Tuning a minibinder against a Xanthobacter head-tail joining protein

The target, a head-tail joining protein from Xanthobacter or possibly one domain of it: MDAYSAGVDLYFEDPHLGRSALYRAGGVGSGLTVTVVETRSDAEASYGQARVVAETGVFDLRVSEVSAPAEGDTLTFKGRTYVVTGAPVMNAARDVWTLTTRPS

The starting design, a helical minibinder of 84 residues: SKKEELKKKAKEILKKMEKLMPKYTKDSVADAFSSFAQIAQRAGKKEAREFISKEANKIIKDFEKYSPEKILEVFKKIVEILVN

Predicted complex (target, then binder):
Amino acid sequence: MDAYSAGVDLYFEDPHLGRSALYRAGGVGSGLTVTVVETRSDAEASYGQARVVAETGVFDLRVSEVSAPAEGDTLTFKGRTYVVTGAPVMNAARDVWTLTTRPS
Amino acid sequence: SKKEELKKKAKEILKKMEKLMPKYTKDSVADAFSSFAQIAQRAGKKEAREFISKEANKIIKDFEKYSPEKILEVFKKIVEILVN
Repeated sequence: MDAYSAGVDLYFEDPHLGRSALYRAGGVGSGLTVTVVETRSDAEASYGQARVVAETGVFDLRVSEVSAPAEGDTLTFKGRTYVVTGAPVMNAARDVWTLTTRPS
Repeated sequence: SKKEELKKKAKEILKKMEKLMPKYTKDSVADAFSSFAQIAQRAGKKEAREFISKEANKIIKDFEKYSPEKILEVFKKIVEILVN
């Protein structure tokens, strides 16, 4: 197995970064427990979009856990449910999806 | 109509992937699956959405094991489900 694949797993499996969440395609069903990393745009969150950023969540999750995310899917994280609000963006290494969400 | 628009979009994605054959990358295939998933979601087709998720996870997890022809066959099946 390549070293890069092992590196991304170390990132998500770091107990300070990765946390369990419940992912539901279309926001329905029992869902799938996945590991996500919550990310934030520190610079843009600071300057003038604070209300919008405070209402949005940005989550990374591995393509191996959810390969075809879509707008309208939901993620329950730390007891709060978020709705995917735009097209998911795959990272350059093609092993991580970044999801922009809002609370439902 | 929204229903006919979604069907047309599904056919357009398939045509794009037919033109891209055999030059599939993990990125292009995952993007296609995600686009089909979005269509299924907007069409309210729960079974289609679930099928797309399962096939995407299977194919992307072991991408190197699937020929472009097999991947296209799955896309054709998805479009058949979405347009009917």

The site spans target residues 25–28, 63–73 and 90–97. It is mostly loop, with a little helix and strand, and mixes hydrophobic and charged side chains. The starting design has no reliable placement on the target. All structures and outcomes here come from computation, with nothing measured at the bench. Each mutant is built on, and compared with, the best design so far, called the working design.

1. What does A30F/R42K do to the binder's second helix? Neither Ala30 nor Arg42 has a known partner yet. The mutant is a poorer predicted binder. It still has no settled pose, so contacts cannot explain the drop.

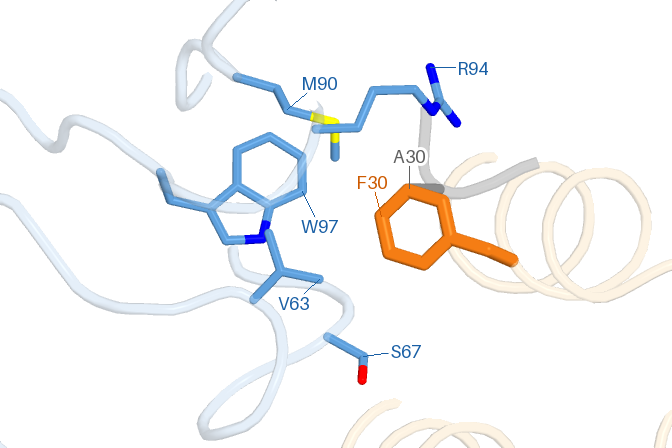
A30F near target Val63, Met90 and Trp97, with the old side chain in gray, the new one in orange and target residues in blue. Each close-up shows one of several predicted models, with close polar atoms joined by dashes; the text goes by what most predictions agree on, which may be fewer bonds.

2. How about D27E/A56Y? This lengthens an acid on the second helix and adds a ring on the third, at positions with no established contacts. Predicted binding is again poorer, and the pose remains uncertain.

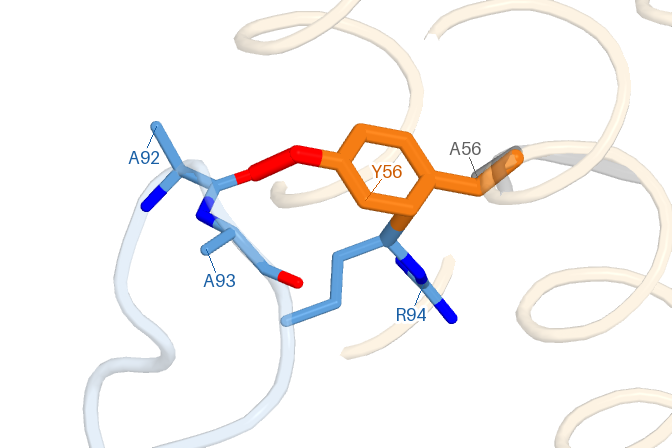
A56Y with target Ala92, Ala93 and Arg94, the old binder laid onto the new pose.

3. What happens with S34D/Q38L? Two neutral polar residues, their partners unknown, become an acid and a hydrophobe. The result is a poorer predicted binder, with no dependable interface to show why.

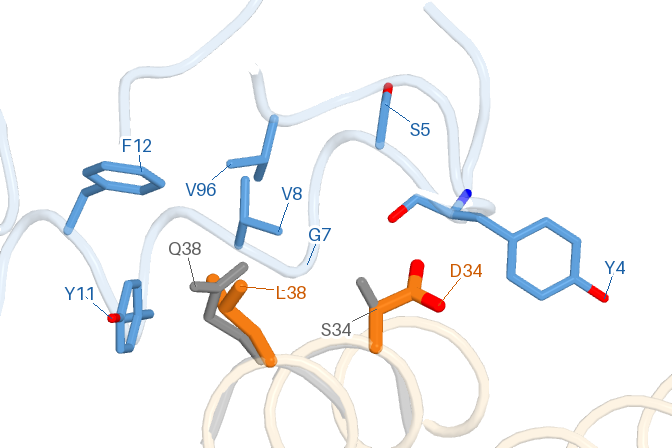
S34D/Q38L with target Tyr4, Val8, Tyr11 and Phe12, the old binder laid onto the new pose.

4. And A30M/Q41N? Ala30 grows and Gln41 shortens by one carbon, neither having a defined contact. This is a far better predicted binder and becomes the working design. A clear pose appears, with Met30 against the target's Val63 and Met90. Asn41 hydrogen bonds to the target's Glu71 backbone and to Asp73, and rests on Gly72. The shorter amide may fit this stretch neatly, though the two mutations share the credit.

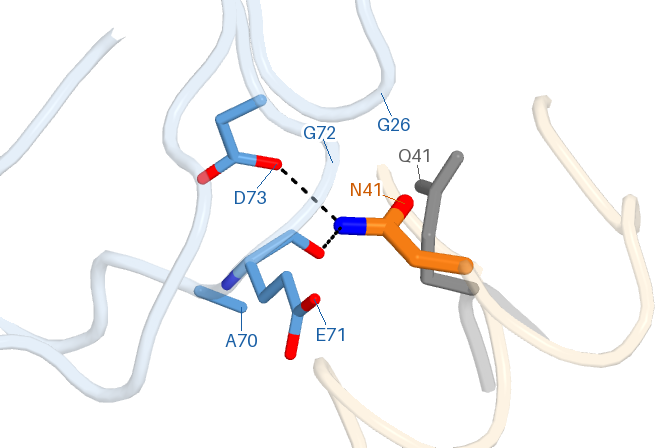
Q41N with target Glu71, Gly72 and Asp73.

5. How does D27Q/D31E fare? Asp27 forms a salt bridge with the target's Arg94, while Asp31 has no lasting contact. The mutant is a better predicted binder, and both mutations are kept. Gln27 hydrogen bonds to Arg94 and lies against it and the target's Met90, which Glu31 also reaches. The extra packing from longer side chains may outweigh the lost salt bridge.

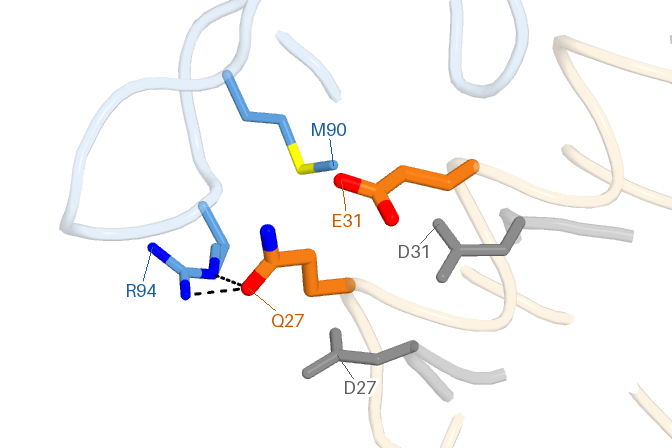
D27Q/D31E with target Met90 and Arg94.

6. What follows from R42N/N57F? Arg42 pairs with the target's Glu71, and Asn57 hydrogen bonds to the backbone and side chain of its Ser67. Predicted binding is far poorer. Asn42 holds no steady contact, and Phe57 only grazes the target's Ser64 and Ser67. The lost charge pair, a ring on a polar surface, or both could be responsible.

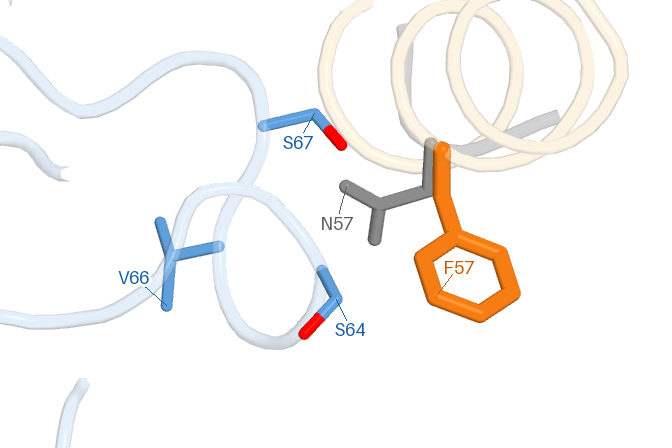
N57F with target Ser64, Val66 and Ser67.

7. What if two amides become acids, in Q27E/N41D? Gln27 contacts the target's Met90 and Arg94, and Asn41 its Glu71, Gly72 and Asp73. That makes a far poorer predicted binder with no clear pose. Asp41 is a plausible cause, since it cannot donate side-chain hydrogen bonds and would put negative charge beside two target acids.

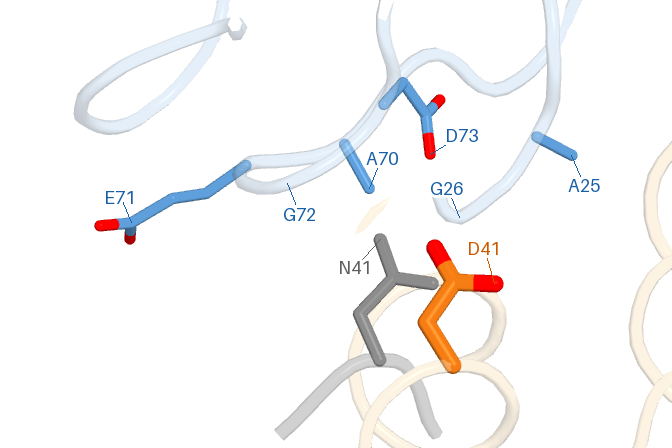
N41D with target Glu71, Gly72 and Asp73.

8. What is the effect of S53V/I60F on the third helix? Ser53 brushes the target's Ala25, and Ile60 sits against its Ser67. The mutant is a much poorer predicted binder and loses its defined placement. Both replacements are bulkier, so crowding is possible.

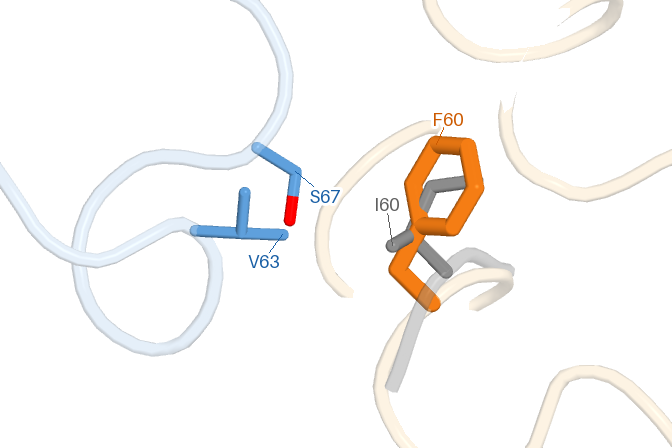
I60F with target Val63 and Ser67, overlaid on the earlier pose.

9. Where does A37K/R49T lead? Ala37 lightly touches the target's Ala68 and Ala70. Arg49 lies on the target's Ala25, hydrogen bonds to its Ala68 backbone and forms a salt bridge with its Asp73. Predicted binding is far poorer, and the pose becomes uncertain. Threonine is probably too short for those jobs, and Lys37 may lack room.

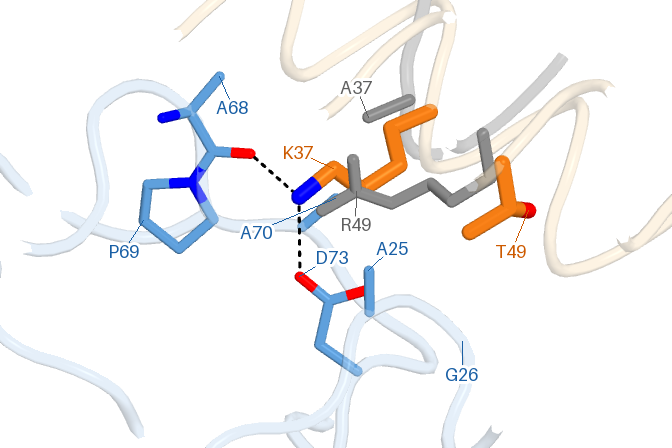
A37K/R49T with target Ala25, Ala68, Ala70 and Asp73.

10. What about E31R/R49K? Glu31, which rests on the target's Met90, reverses charge, while Arg49 stays positive beside the target's Asp73. This too is a far poorer predicted binder without a settled pose. Lysine may fail to bridge two partners as arginine's branched tip does, or Arg31 may be repelled by the target's Arg94.

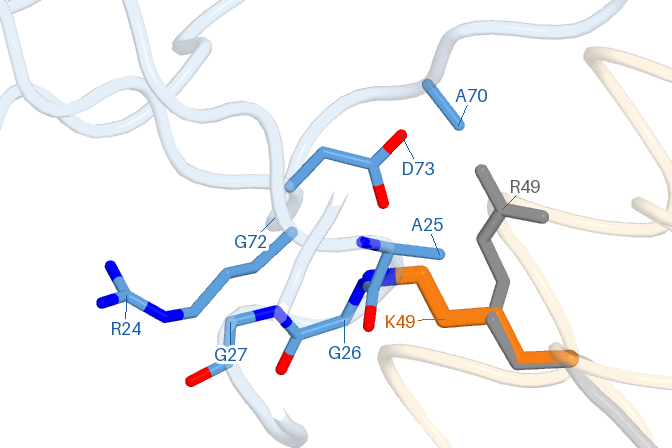
R49K with target Ala25, Gly26 and Asp73, overlaid on the earlier pose.

11. How does M30A/Q38K compare? Met30 now touches the target's Val63, Met90 and Trp97, and Gln38 packs and hydrogen bonds with its Glu71. The mutant is a better predicted binder and takes over as the working design. Ala30 keeps only Trp97, while Lys38 lies along Glu71 and forms a salt bridge with it. That charge pair may help, although it is not tested alone. The pose survives without Met30, hinting that Asn41 matters more in mutant 4.

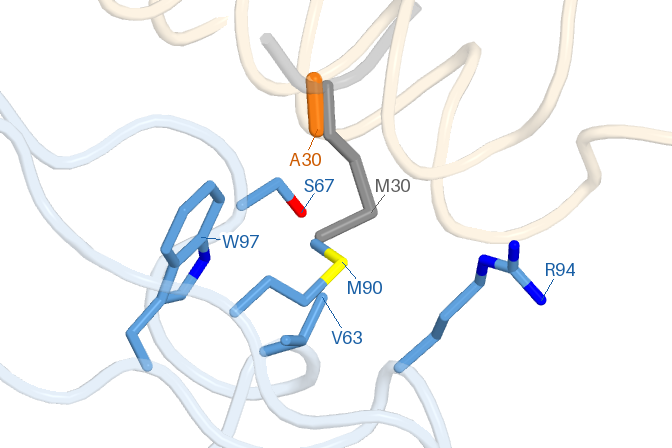
M30A with target Val63, Met90 and Trp97.

12. What comes of Q27D/K38Y? Gln27 lies against the target's Met90 and Arg94, and Lys38 pairs with its Glu71. A far poorer predicted binder results, with no reliable pose. Mutant 4 docks with Asp27, so suspicion leans toward the bulky, uncharged Tyr38, though the background differs.

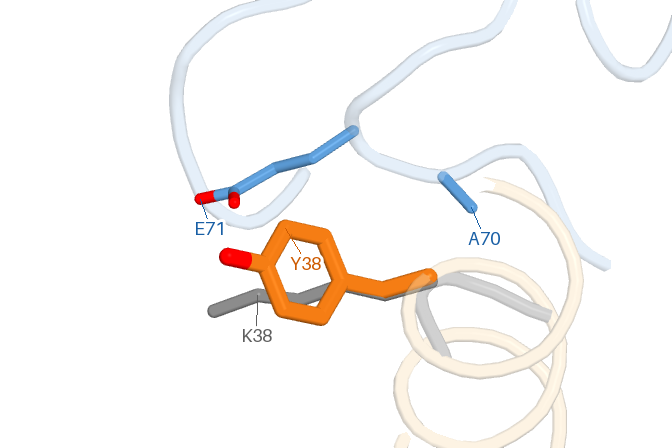
K38Y with target Ala70 and Glu71, overlaid on the earlier pose.

13. And K26V/N41D? Lys26 rests on the target's Arg94, and Asn41 hydrogen bonds to its Glu71 backbone and Asp73. Predicted binding is far poorer, and the placement is lost. Asp41 is shared with mutant 7, strengthening the case against an acid here, but Val26 may contribute.

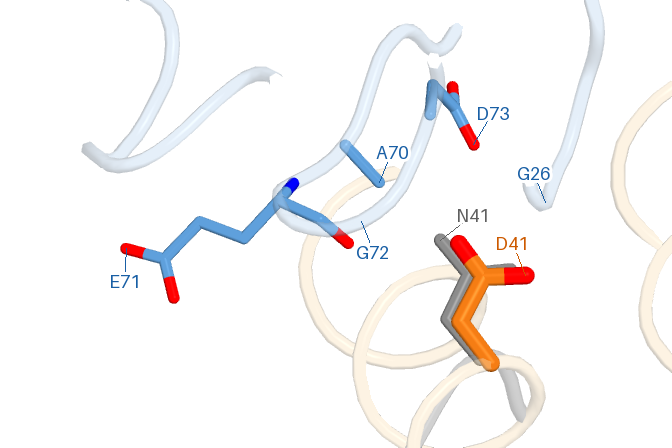
N41D with target Glu71, Gly72 and Asp73, overlaid on the earlier pose.

14. What does K38N/K58E bring? Lys38 has its salt bridge to the target's Glu71, while Lys58 makes no steady contact. The mutant is a comparable predicted binder and is not adopted. Asn38 still touches Glu71 without the salt bridge, and Glu58 stays unengaged. Elsewhere, binder Lys26 pairs with the target's Asp95 and binder Gln27 leaves Arg94. Either the bridge at 38 is dispensable or the new one compensates.

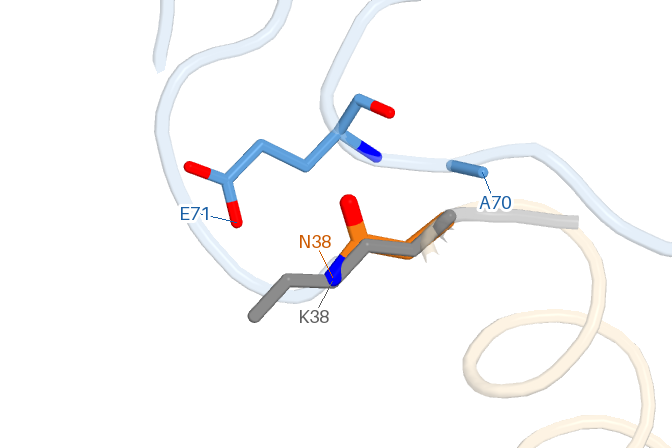
K38N with target Ala70 and Glu71.

15. How does E31Q/K46R play out? Glu31 now only skims the target's Trp97, and Lys46 lies on its Val28. Predicted binding is about the same, so the working design stands. Gln31 and Arg46 keep those contacts, probably because each resembles its predecessor. The shifts at binder Lys26 and Gln27 seen in mutant 14 recur.

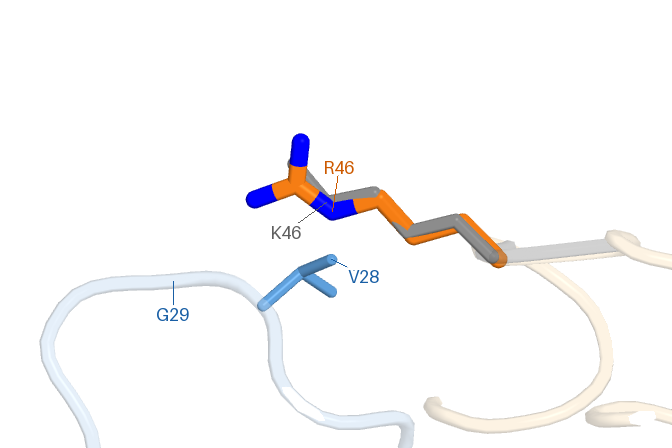
K46R with target Val28 and Gly29.

16. What happens with S34V/R49S? Ser34 hydrogen bonds to the target's Pro69 backbone, and Arg49 contacts its Ala25, Ala68 and Asp73. This is a far poorer predicted binder with an uncertain pose. Valine has no hydroxyl to offer, and serine lacks arginine's reach and charge, so either loss could explain it.

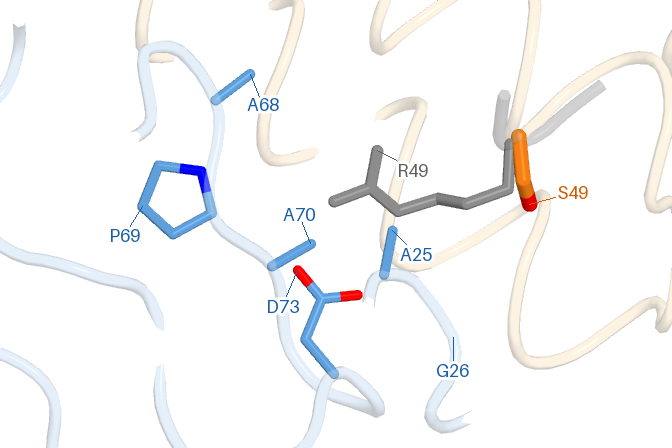
R49S with target Ala25, Ala68 and Asp73, overlaid on the earlier pose.

17. What about K26D/S34M? Lys26 lies against the target's Arg94, and Ser34 bonds to its Pro69 backbone. The mutant is a far poorer predicted binder and has no firm placement. Met34 may crowd the loop while losing the hydrogen bond, and Asp26 may be repelled by the target's Asp95.

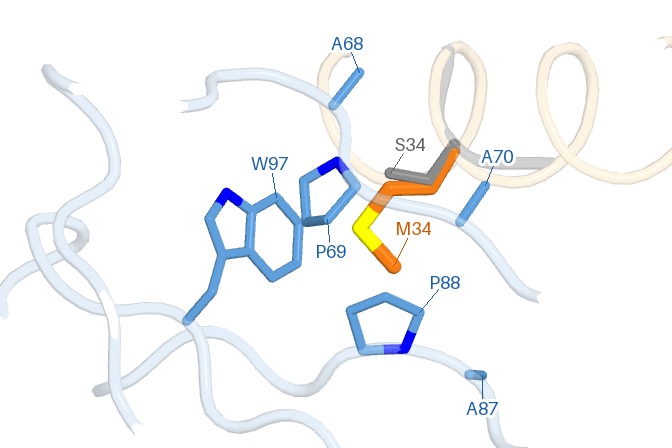
S34M with target Ala68, Pro69 and Ala70, overlaid on the earlier pose.

18. How does N57S/K61D fare? Asn57 hydrogen bonds to the target's Ser67, and Lys61 grazes its Ser64 and Ser67. Predicted binding is essentially unchanged, and neither mutation is kept. Ser57 retains only a light touch on Ser67, while Asp61 grazes both serines. Asn57's hydrogen bonds therefore seem optional, pointing to Phe57's bulk or the loss of Arg42 in mutant 6.

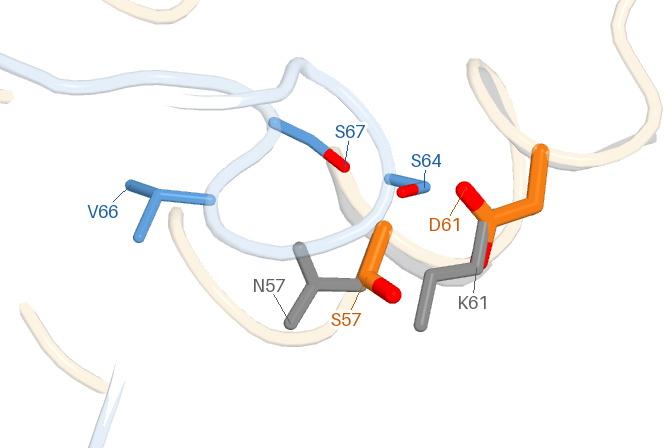
N57S/K61D with target Ser64, Val66 and Ser67.

Mutant 11 is the best design overall, a far better predicted binder than the start, with a confidently modelled interface. It carries D27Q/D31E/Q38K/Q41N, with position 30 back at alanine.

Its sequence: SKKEELKKKAKEILKKMEKLMPKYTKQSVAEAFSSFAKIANRAGKKEAREFISKEANKIIKDFEKYSPEKILEVFKKIVEILVN

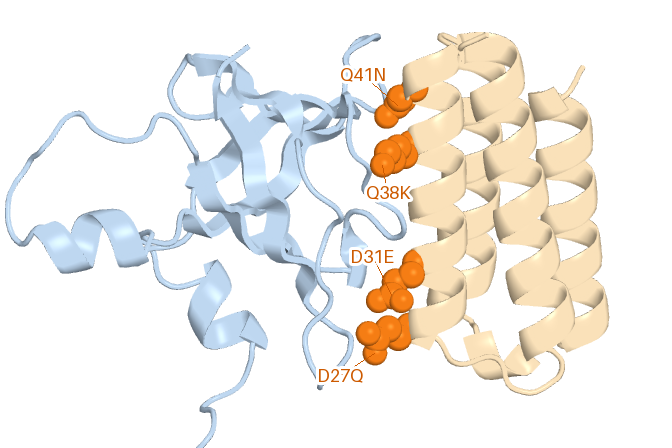
The final complex, with the target in pale blue, the binder in pale orange and side chains that differ from the start as orange spheres.

So what does this target want? Mutations always come in pairs, so single-position lessons are inferences. The predictions favor hydrogen bond donors and positive charge facing the target's Ala68–Asp73 stretch. On the binder, that means a small hydroxyl at 34, asparagine at 41 and arginine at 49, where every mutant with a replacement is much poorer. Lysine at 38 pairs with the target's Glu71, though asparagine is tolerated.

Around the target's Met90, Arg94 and Trp97, the predictions favor the long side chains of binder Lys26 and Gln27, with alanine sufficient at 30. Lysine or arginine at 46 covers the target's Val28, while a small polar residue at 57 and isoleucine at 60 meet its Ser67. They disfavor an acid at 41, short residues at 26, hydrophobes at 34, and aromatic rings at 38, 57 and 60.